# Designing a minibinder for a Flavobacteriaceae secreted protein

The starting design is an 84-residue helical minibinder that rests its first two helices against a putative secreted protein (Por secretion system target) from Flavobacteriaceae.

Target sequence, possibly a single domain: MKKLLLLSFCVLISGQSFAQDPDLYRTWYLYEVQLTDLDDLYIVSEIDPPITPTLTITESLSFSGTMACNTFEGTYAYQNFELSETGLTRTSDDCENSTHAMFENNYYDFLHWYAFQINPDSNGLVLYCSTPLFGHAIFKDYPLSVDANSIVKFKMYPNPVSETLFISWENLQIENLSVYNLSGQTVLIENQKVEELNVSSLSAGLYFIEITSEAGKQMQKFVKH

Starting design: MSDLEKLEAMAEFISRLKKPDKFKVALKHFFKRILRMGLSPEVAEEIEKKIENFLEKVEKSGRVDTEESRKLLEELIEIAKKNR

Computed backbone of the complex, before any changes:
Amino acid sequence: MKKLLLLSFCVLISGQSFAQDPDLYRTWYLYEVQLTDLDDLYIVSEIDPPITPTLTITESLSFSGTMACNTFEGTYAYQNFELSETGLTRTSDDCENSTHAMFENNYYDFLHWYAFQINPDSNGLVLYCSTPLFGHAIFKDYPLSVDANSIVKFKMYPNPVSETLFISWENLQIENLSVYNLSGQTVLIENQKVEELNVSSLSAGLYFIEITSEAGKQMQKFVKH
Amino acid sequence: MSDLEKLEAMAEFISRLKKPDKFKVALKHFFKRILRMGLSPEVAEEIEKKIENFLEKVEKSGRVDTEESRKLLEELIEIAKKNR
Repeated sequence: MKKLLLLSFCVLISGQSFAQDPDLYRTWYLYEVQLTDLDDLYIVSEIDPPITPTLTITESLSFSGTMACNTFEGTYAYQNFELSETGLTRTSDDCENSTHAMFENNYYDFLHWYAFQINPDSNGLVLYCSTPLFGHAIFKDYPLSVDANSIVKFKMYPNPVSETLFISWENLQIENLSVYNLSGQTVLIENQKVEELNVSSLSAGLYFIEITSEAGKQMQKFVKH
Repeated sequence: MSDLEKLEAMAEFISRLKKPDKFKVALKHFFKRILRMGLSPEVAEEIEKKIENFLEKVEKSGRVDTEESRKLLEELIEIAKKNR
């Protein structure tokens, strides 16, 4: 039964274009773009003021999105994992921020044509785009606000650390911070939010920080030297 | 890949472009890559002028003649190869 069905599907597919990639048809969030290998790399998380550039592609191959202060829309032709626009326009508002204006020109010009590849990561799908002009873009189907610790967002630095571990919190209320060694022994506890943690008394090695908040528990690791 | 190898790949792509705005974007970056080949200012200016003249024709006609663009790109690559 399954062998015959697989053969039938192969025969039916041989006469069709490769326009049947349903993972393509969604809202994508831009993470980085480089128009050519000779142009600046724009890493979206590093752009200030912050922006959320998007690309939405529909089953009809219409597309639209936001850049920084402008939007775009158009239509793609799809062939062999390549997208090439058959119409592309944008709004013409003046961005007050010059970095946003330069970013928009690079992002808009990237949208004309690219080959693409879609692969999963731990949080969703990654759309990797490349061009015959040696540029690239990376999109994901989830926004920058989502990461491996999607419940609680915080950054620790430096890693490795010698004396003081700095912790940067993003609008988070915590109940508890605990540090464990590799044996699972608790070596430090803080019952409130701290921005600095003195680790000078810890032996060199690998440690884990557990954060408890109303959203749940999360763990990250650091290296003490 | 060398800059020459990248130019040849870009030329194959650009020679098929029919829309003026796509073509203009691609040709500007083709020229930027030619400039990395270390050409004399005189040769770079010659190439720039040929590009500007072709783009003026595209602007006036509102379309890209793909046979003419292929010939232009082949000519520019030959100039760059001779003078690097």

The binder's M1, M10, F13, L17 and A26 cover a hydrophobic patch formed by the target's W113, P132, L133 and F134. Around it, binder K6 and R33 form salt bridges with target D37, as do binder K32 with target D39 and binder K19 with target E85. All structures and interface effects described here are computed, not measured.

## Trial 1

Problem: What do F13L in helix 1 and A26Y in helix 2 do to the starting design?

Solution: The predicted effect is neutral, so the starting design remains the incumbent, the best so far. L13 still meets target W113 and P132, and the larger Y26 adds P132. Elsewhere, a new salt bridge from binder K28 to target D109 may offset losses that include binder H29's hydrogen bond to target D39.

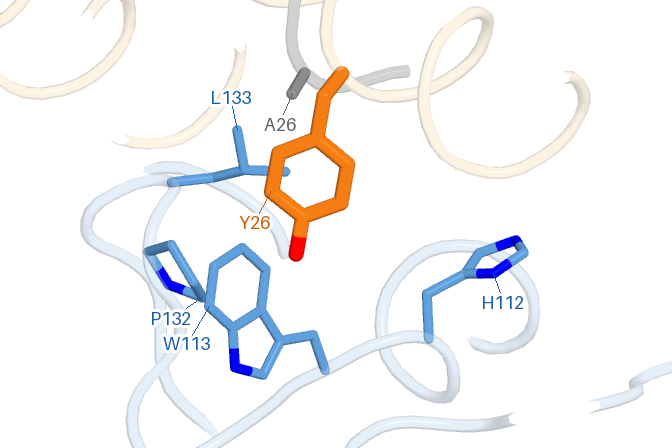
A26Y, with the old side chain in gray, the new one in orange, and target H112, W113, P132 and L133 in blue. The close-ups each come from a single predicted structure, whose polar contacts are dashed; the description keeps to bonds found in a majority of the models.

## Trial 2

Problem: How do K19N, in the loop before helix 2, and K22S, within that helix, fare together?

Solution: They are predicted to stabilize the complex, and both carry forward. N19 replaces a salt bridge with hydrogen bonds to the side chain and backbone of target E85. S22 gives up target S84 but hydrogen-bonds to E85 and still touches W113. Short polar groups may fit around E85 better than long lysines, though neither substitution is tested alone.

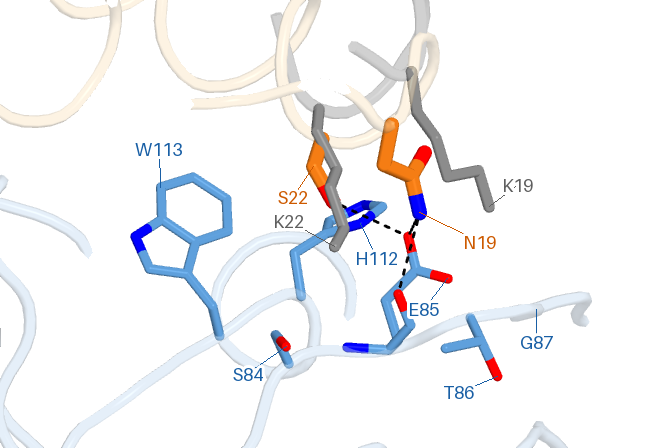
K19N and K22S near target S84, E85, H112 and W113.

## Trial 3

Problem: What follows from K6M in helix 1 with K28H in helix 2?

Solution: This design is predicted to bind far more weakly than the incumbent. M6 stays against target F134 but, being uncharged, loses the salt bridge to D37. Position 28 has no lasting target contact either way, so the lost bridge is the likelier cause, though the pairing leaves that unproven.

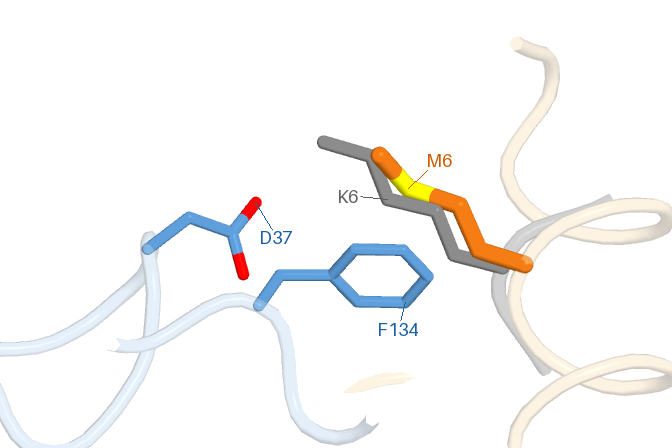
K6M beside target D37 and F134.

## Trial 4

Problem: What if helix 2 takes S22K and V25I?

Solution: The predicted effect is negative. The restored lysine hydrogen-bonds to target S84 and the E85 backbone, while binder N19 loses its bonds to E85. I25 keeps target H112 but leaves D109 and W113. Lysine may compete with N19, or the bulkier isoleucine may fit less well.

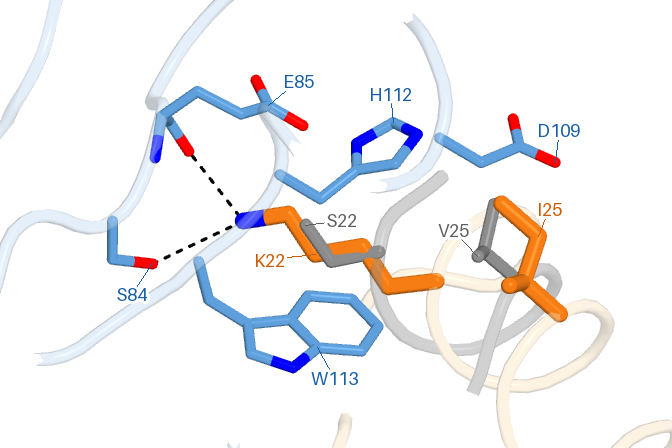
S22K and V25I with target S84, E85, D109, H112 and W113.

## Trial 5

Problem: How does H29A, midway along helix 2, affect the complex?

Solution: The design is predicted to bind more tightly and becomes the incumbent. Histidine lies against target L35 and T36, whereas alanine meets L133. A small nonpolar side chain may let the helix settle against the hydrophobic patch. Binder L17 also regains contact with target W113, although binder S22 loses its hydrogen bond to E85.

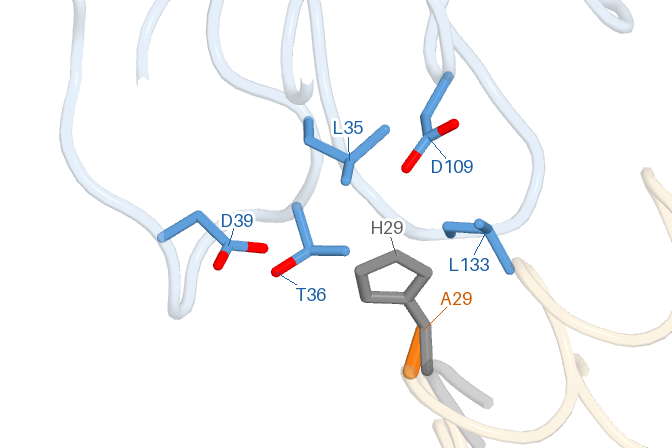
H29A among target L35, T36, D39, D109 and L133.

## Trial 6

Problem: What happens with V25N and R33Y, both in helix 2?

Solution: They are predicted to destabilize the complex greatly, and the binder shifts position. N25 leaves target D109 to hydrogen-bond with D39, while Y33 trades the D37 salt bridge and L38 contact for F134. Binder K6 loses its bridge to D37 too. Losing these charge pairs plausibly matters, but the substitutions' effects cannot be separated.

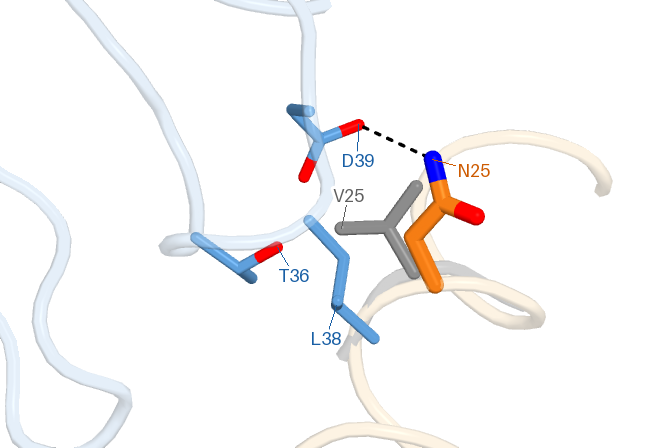
V25N near target T36, L38 and D39, with the old binder laid onto the new pose.

## Trial 7

Problem: What does D21Q do near the start of helix 2?

Solution: Predicted binding is essentially unchanged, and the incumbent stays. Aspartate only grazes target H112, and glutamine merely brushes L88 and H112, probably too lightly to matter.

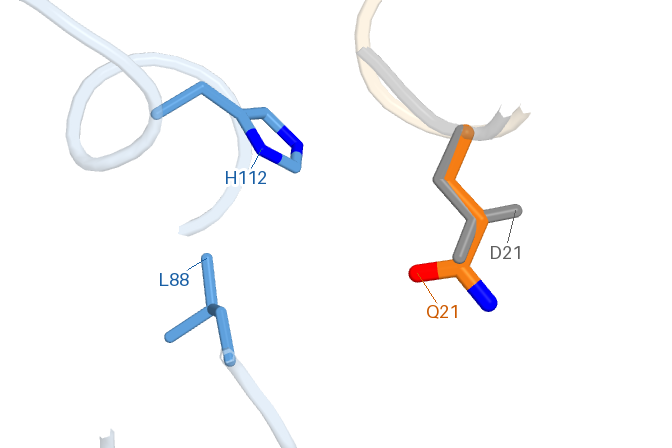
D21Q near target L88 and H112, with the old binder superimposed on the new pose.

## Trial 8

Problem: How does the design respond to A9E in helix 1?

Solution: The predicted effect is neutral, so A9 remains. The longer glutamate rests against target F134, which alanine hardly reaches, but its charge finds no partner, which may limit the benefit.

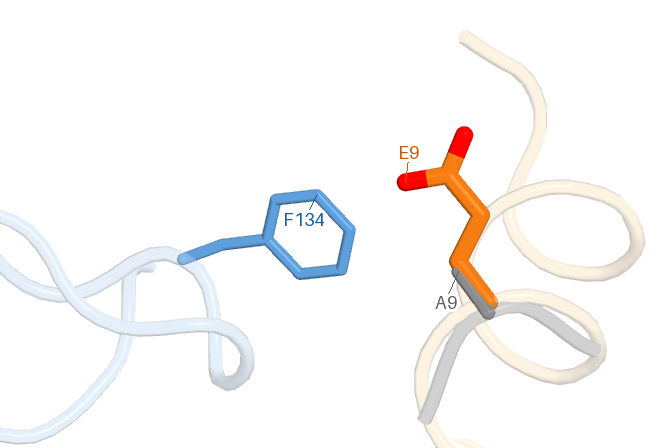
A9E beside target F134.

## Trial 9

Problem: What comes of R33I in helix 2?

Solution: The variant is predicted to bind more weakly. Isoleucine cannot form arginine's salt bridge to target D37 and scarcely reaches L38, with which binder K32 also loses contact. This lone substitution suggests that position 33 benefits from both length and positive charge.

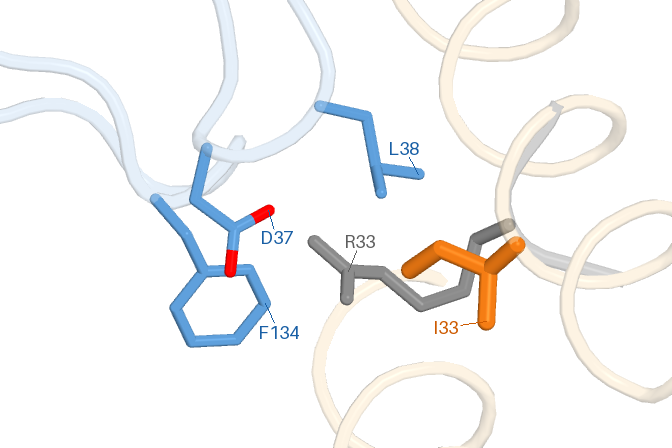
R33I with target D37, L38 and F134.

## Trial 10

Problem: What is the effect of L17Y in the loop with S22T in helix 2?

Solution: The pair is predicted to destabilize the complex. Both new residues keep their predecessors' contacts, but binder F13 and A26 lose target W113, and binder D21 comes near the like-charged target E85. The added bulk may disturb the fit around the tryptophan.

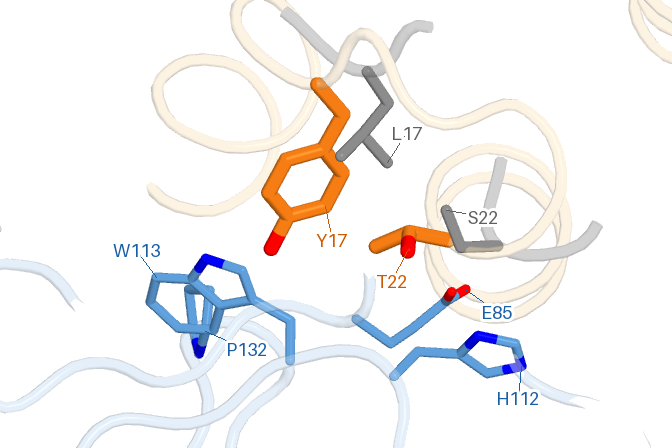
L17Y and S22T near target E85, H112, W113 and P132.

## Trial 11

Problem: How do the binder substitutions L35K in helix 2 and K49R in helix 3 fare?

Solution: No real change in binding is predicted, and neither is kept. Neither position engages the target consistently, before or after, which probably explains the result.

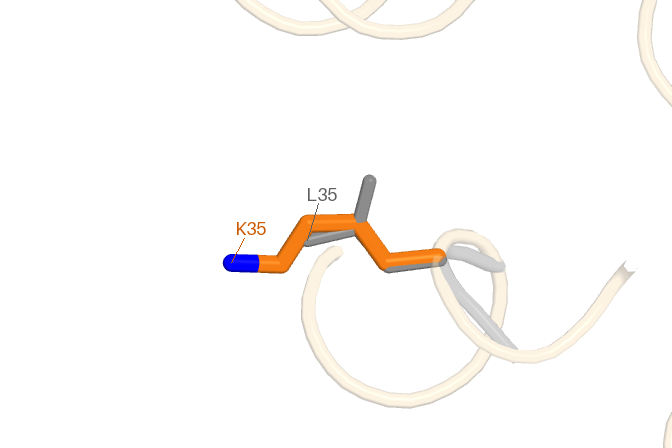
L35K, with the old binder overlaid on the new pose and no target residue close enough to draw.

## Trial 12

Problem: What if D21F puts an aromatic ring near the start of helix 2?

Solution: The design is predicted to bind about as tightly as the incumbent, which stays. F21 lies against target L88, Y108, D109 and H112, but binder L17, S22 and A26 all lose W113. The new contacts seem to be paid for with old ones.

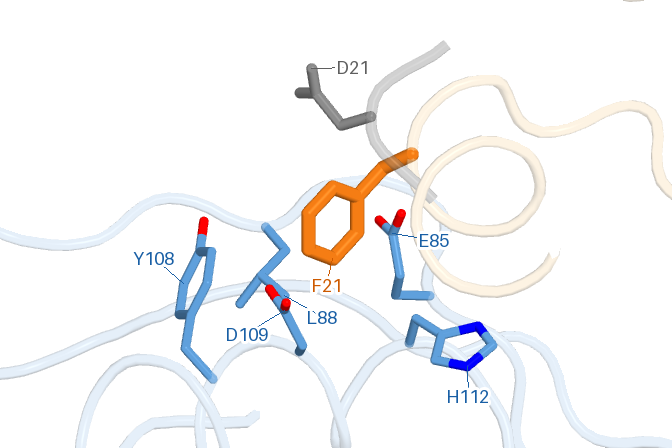
D21F among target E85, L88, Y108, D109 and H112.

## Trial 13

Problem: What results from F13W in helix 1 with S22R in helix 2?

Solution: The predicted effect is negative. W13 adds target L133, and R22 hydrogen-bonds to the backbone of target E85, yet binder L17 and A26 lose target W113. The larger side chains may crowd their neighbors away from that ring.

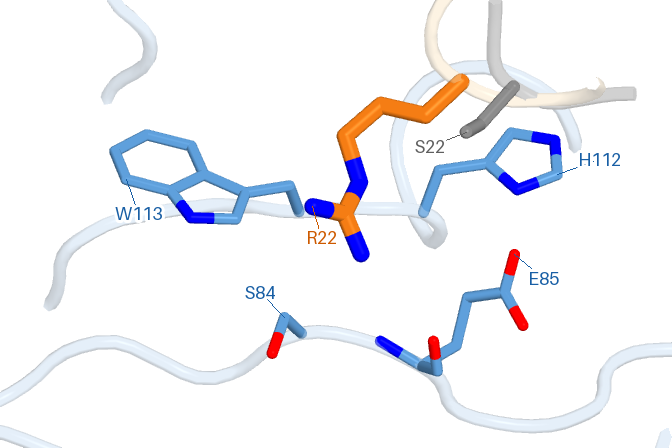
S22R near target S84, E85, H112 and W113.

## Trial 14

Problem: How does the complex respond to L17F in the loop and A26L in helix 2?

Solution: A large destabilization is predicted. F17 still touches target W113, but L26 keeps only L133, and binder S22 also loses W113. Leucine may fit poorly at position 26, but size alone is a doubtful explanation, since trial 1 tolerates tyrosine there in another background. The contacts do not fully account for so large a drop.

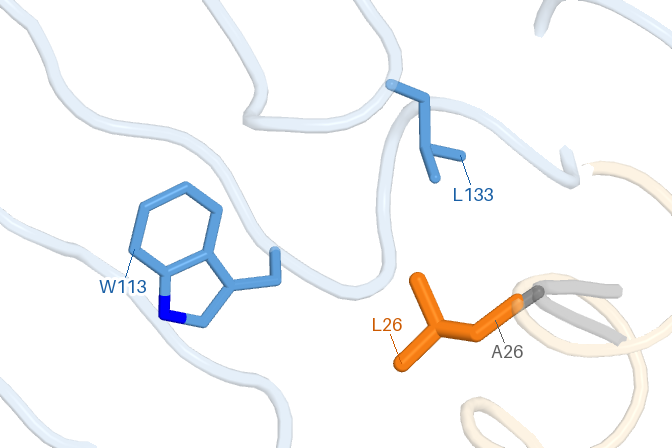
A26L beside target W113 and L133.

## Trial 15

Problem: What does F13L in helix 1 do by itself?

Solution: The design is predicted to bind more weakly. Leucine keeps target W113 and P132, but binder S22 and A26 lose W113, S22 loses H112, and binder D21 approaches the acidic target E85. Phenylalanine may help seat the surrounding residues. The neutral result in trial 1 could reflect its accompanying A26Y or its different background.

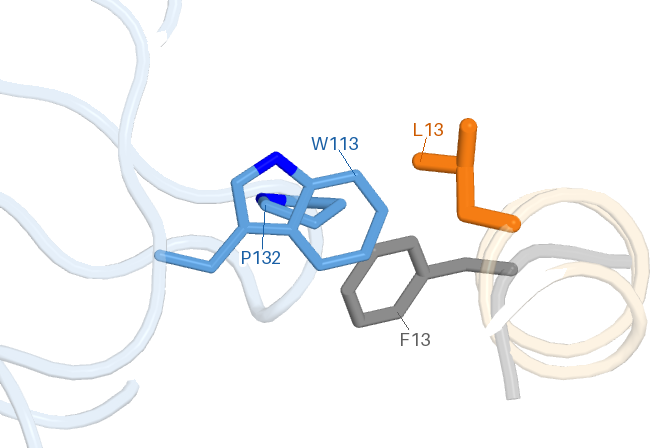
F13L beside target W113 and P132.

## The final design

The best design is the incumbent from trial 5. It carries K19N, K22S and H29A and is predicted to bind far more tightly than the start, with a confidently modelled interface.

Final sequence: MSDLEKLEAMAEFISRLKNPDSFKVALKAFFKRILRMGLSPEVAEEIEKKIENFLEKVEKSGRVDTEESRKLLEELIEIAKKNR

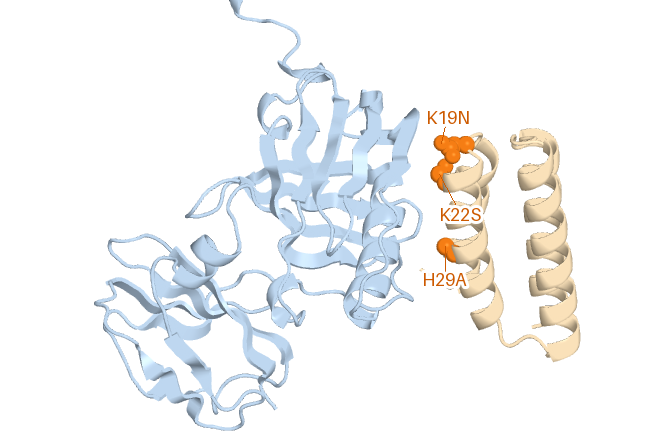
The final complex, with the target in pale blue, the binder in pale orange, and the side chains changed by K19N, K22S and H29A as orange spheres.

## What does this target want from a binder?

The predictions favor long, positively charged side chains along the target's D37–D39 loop. Binder K6 and R33 pair with D37, and every trial replacing either fares worse. Binder K32 pairs with D39 and binder R36 leans on L38, though neither is varied.

On the hydrophobic patch, they favor binder F13, L17 and A26 around target W113, and a small A29 against target L133, while binder M1 and M10 cover target F134. Near target E85, they favor the short polar pair N19 and S22 over lysines.

The predictions argue against removing the charges facing D37 and against disturbing the fit around W113. Each trial enlarging S22 fares worse, though always with a second substitution. Extra contacts at binder positions 9 and 21 bring no predicted gain, so preserving the central fit appears to matter more than widening the interface.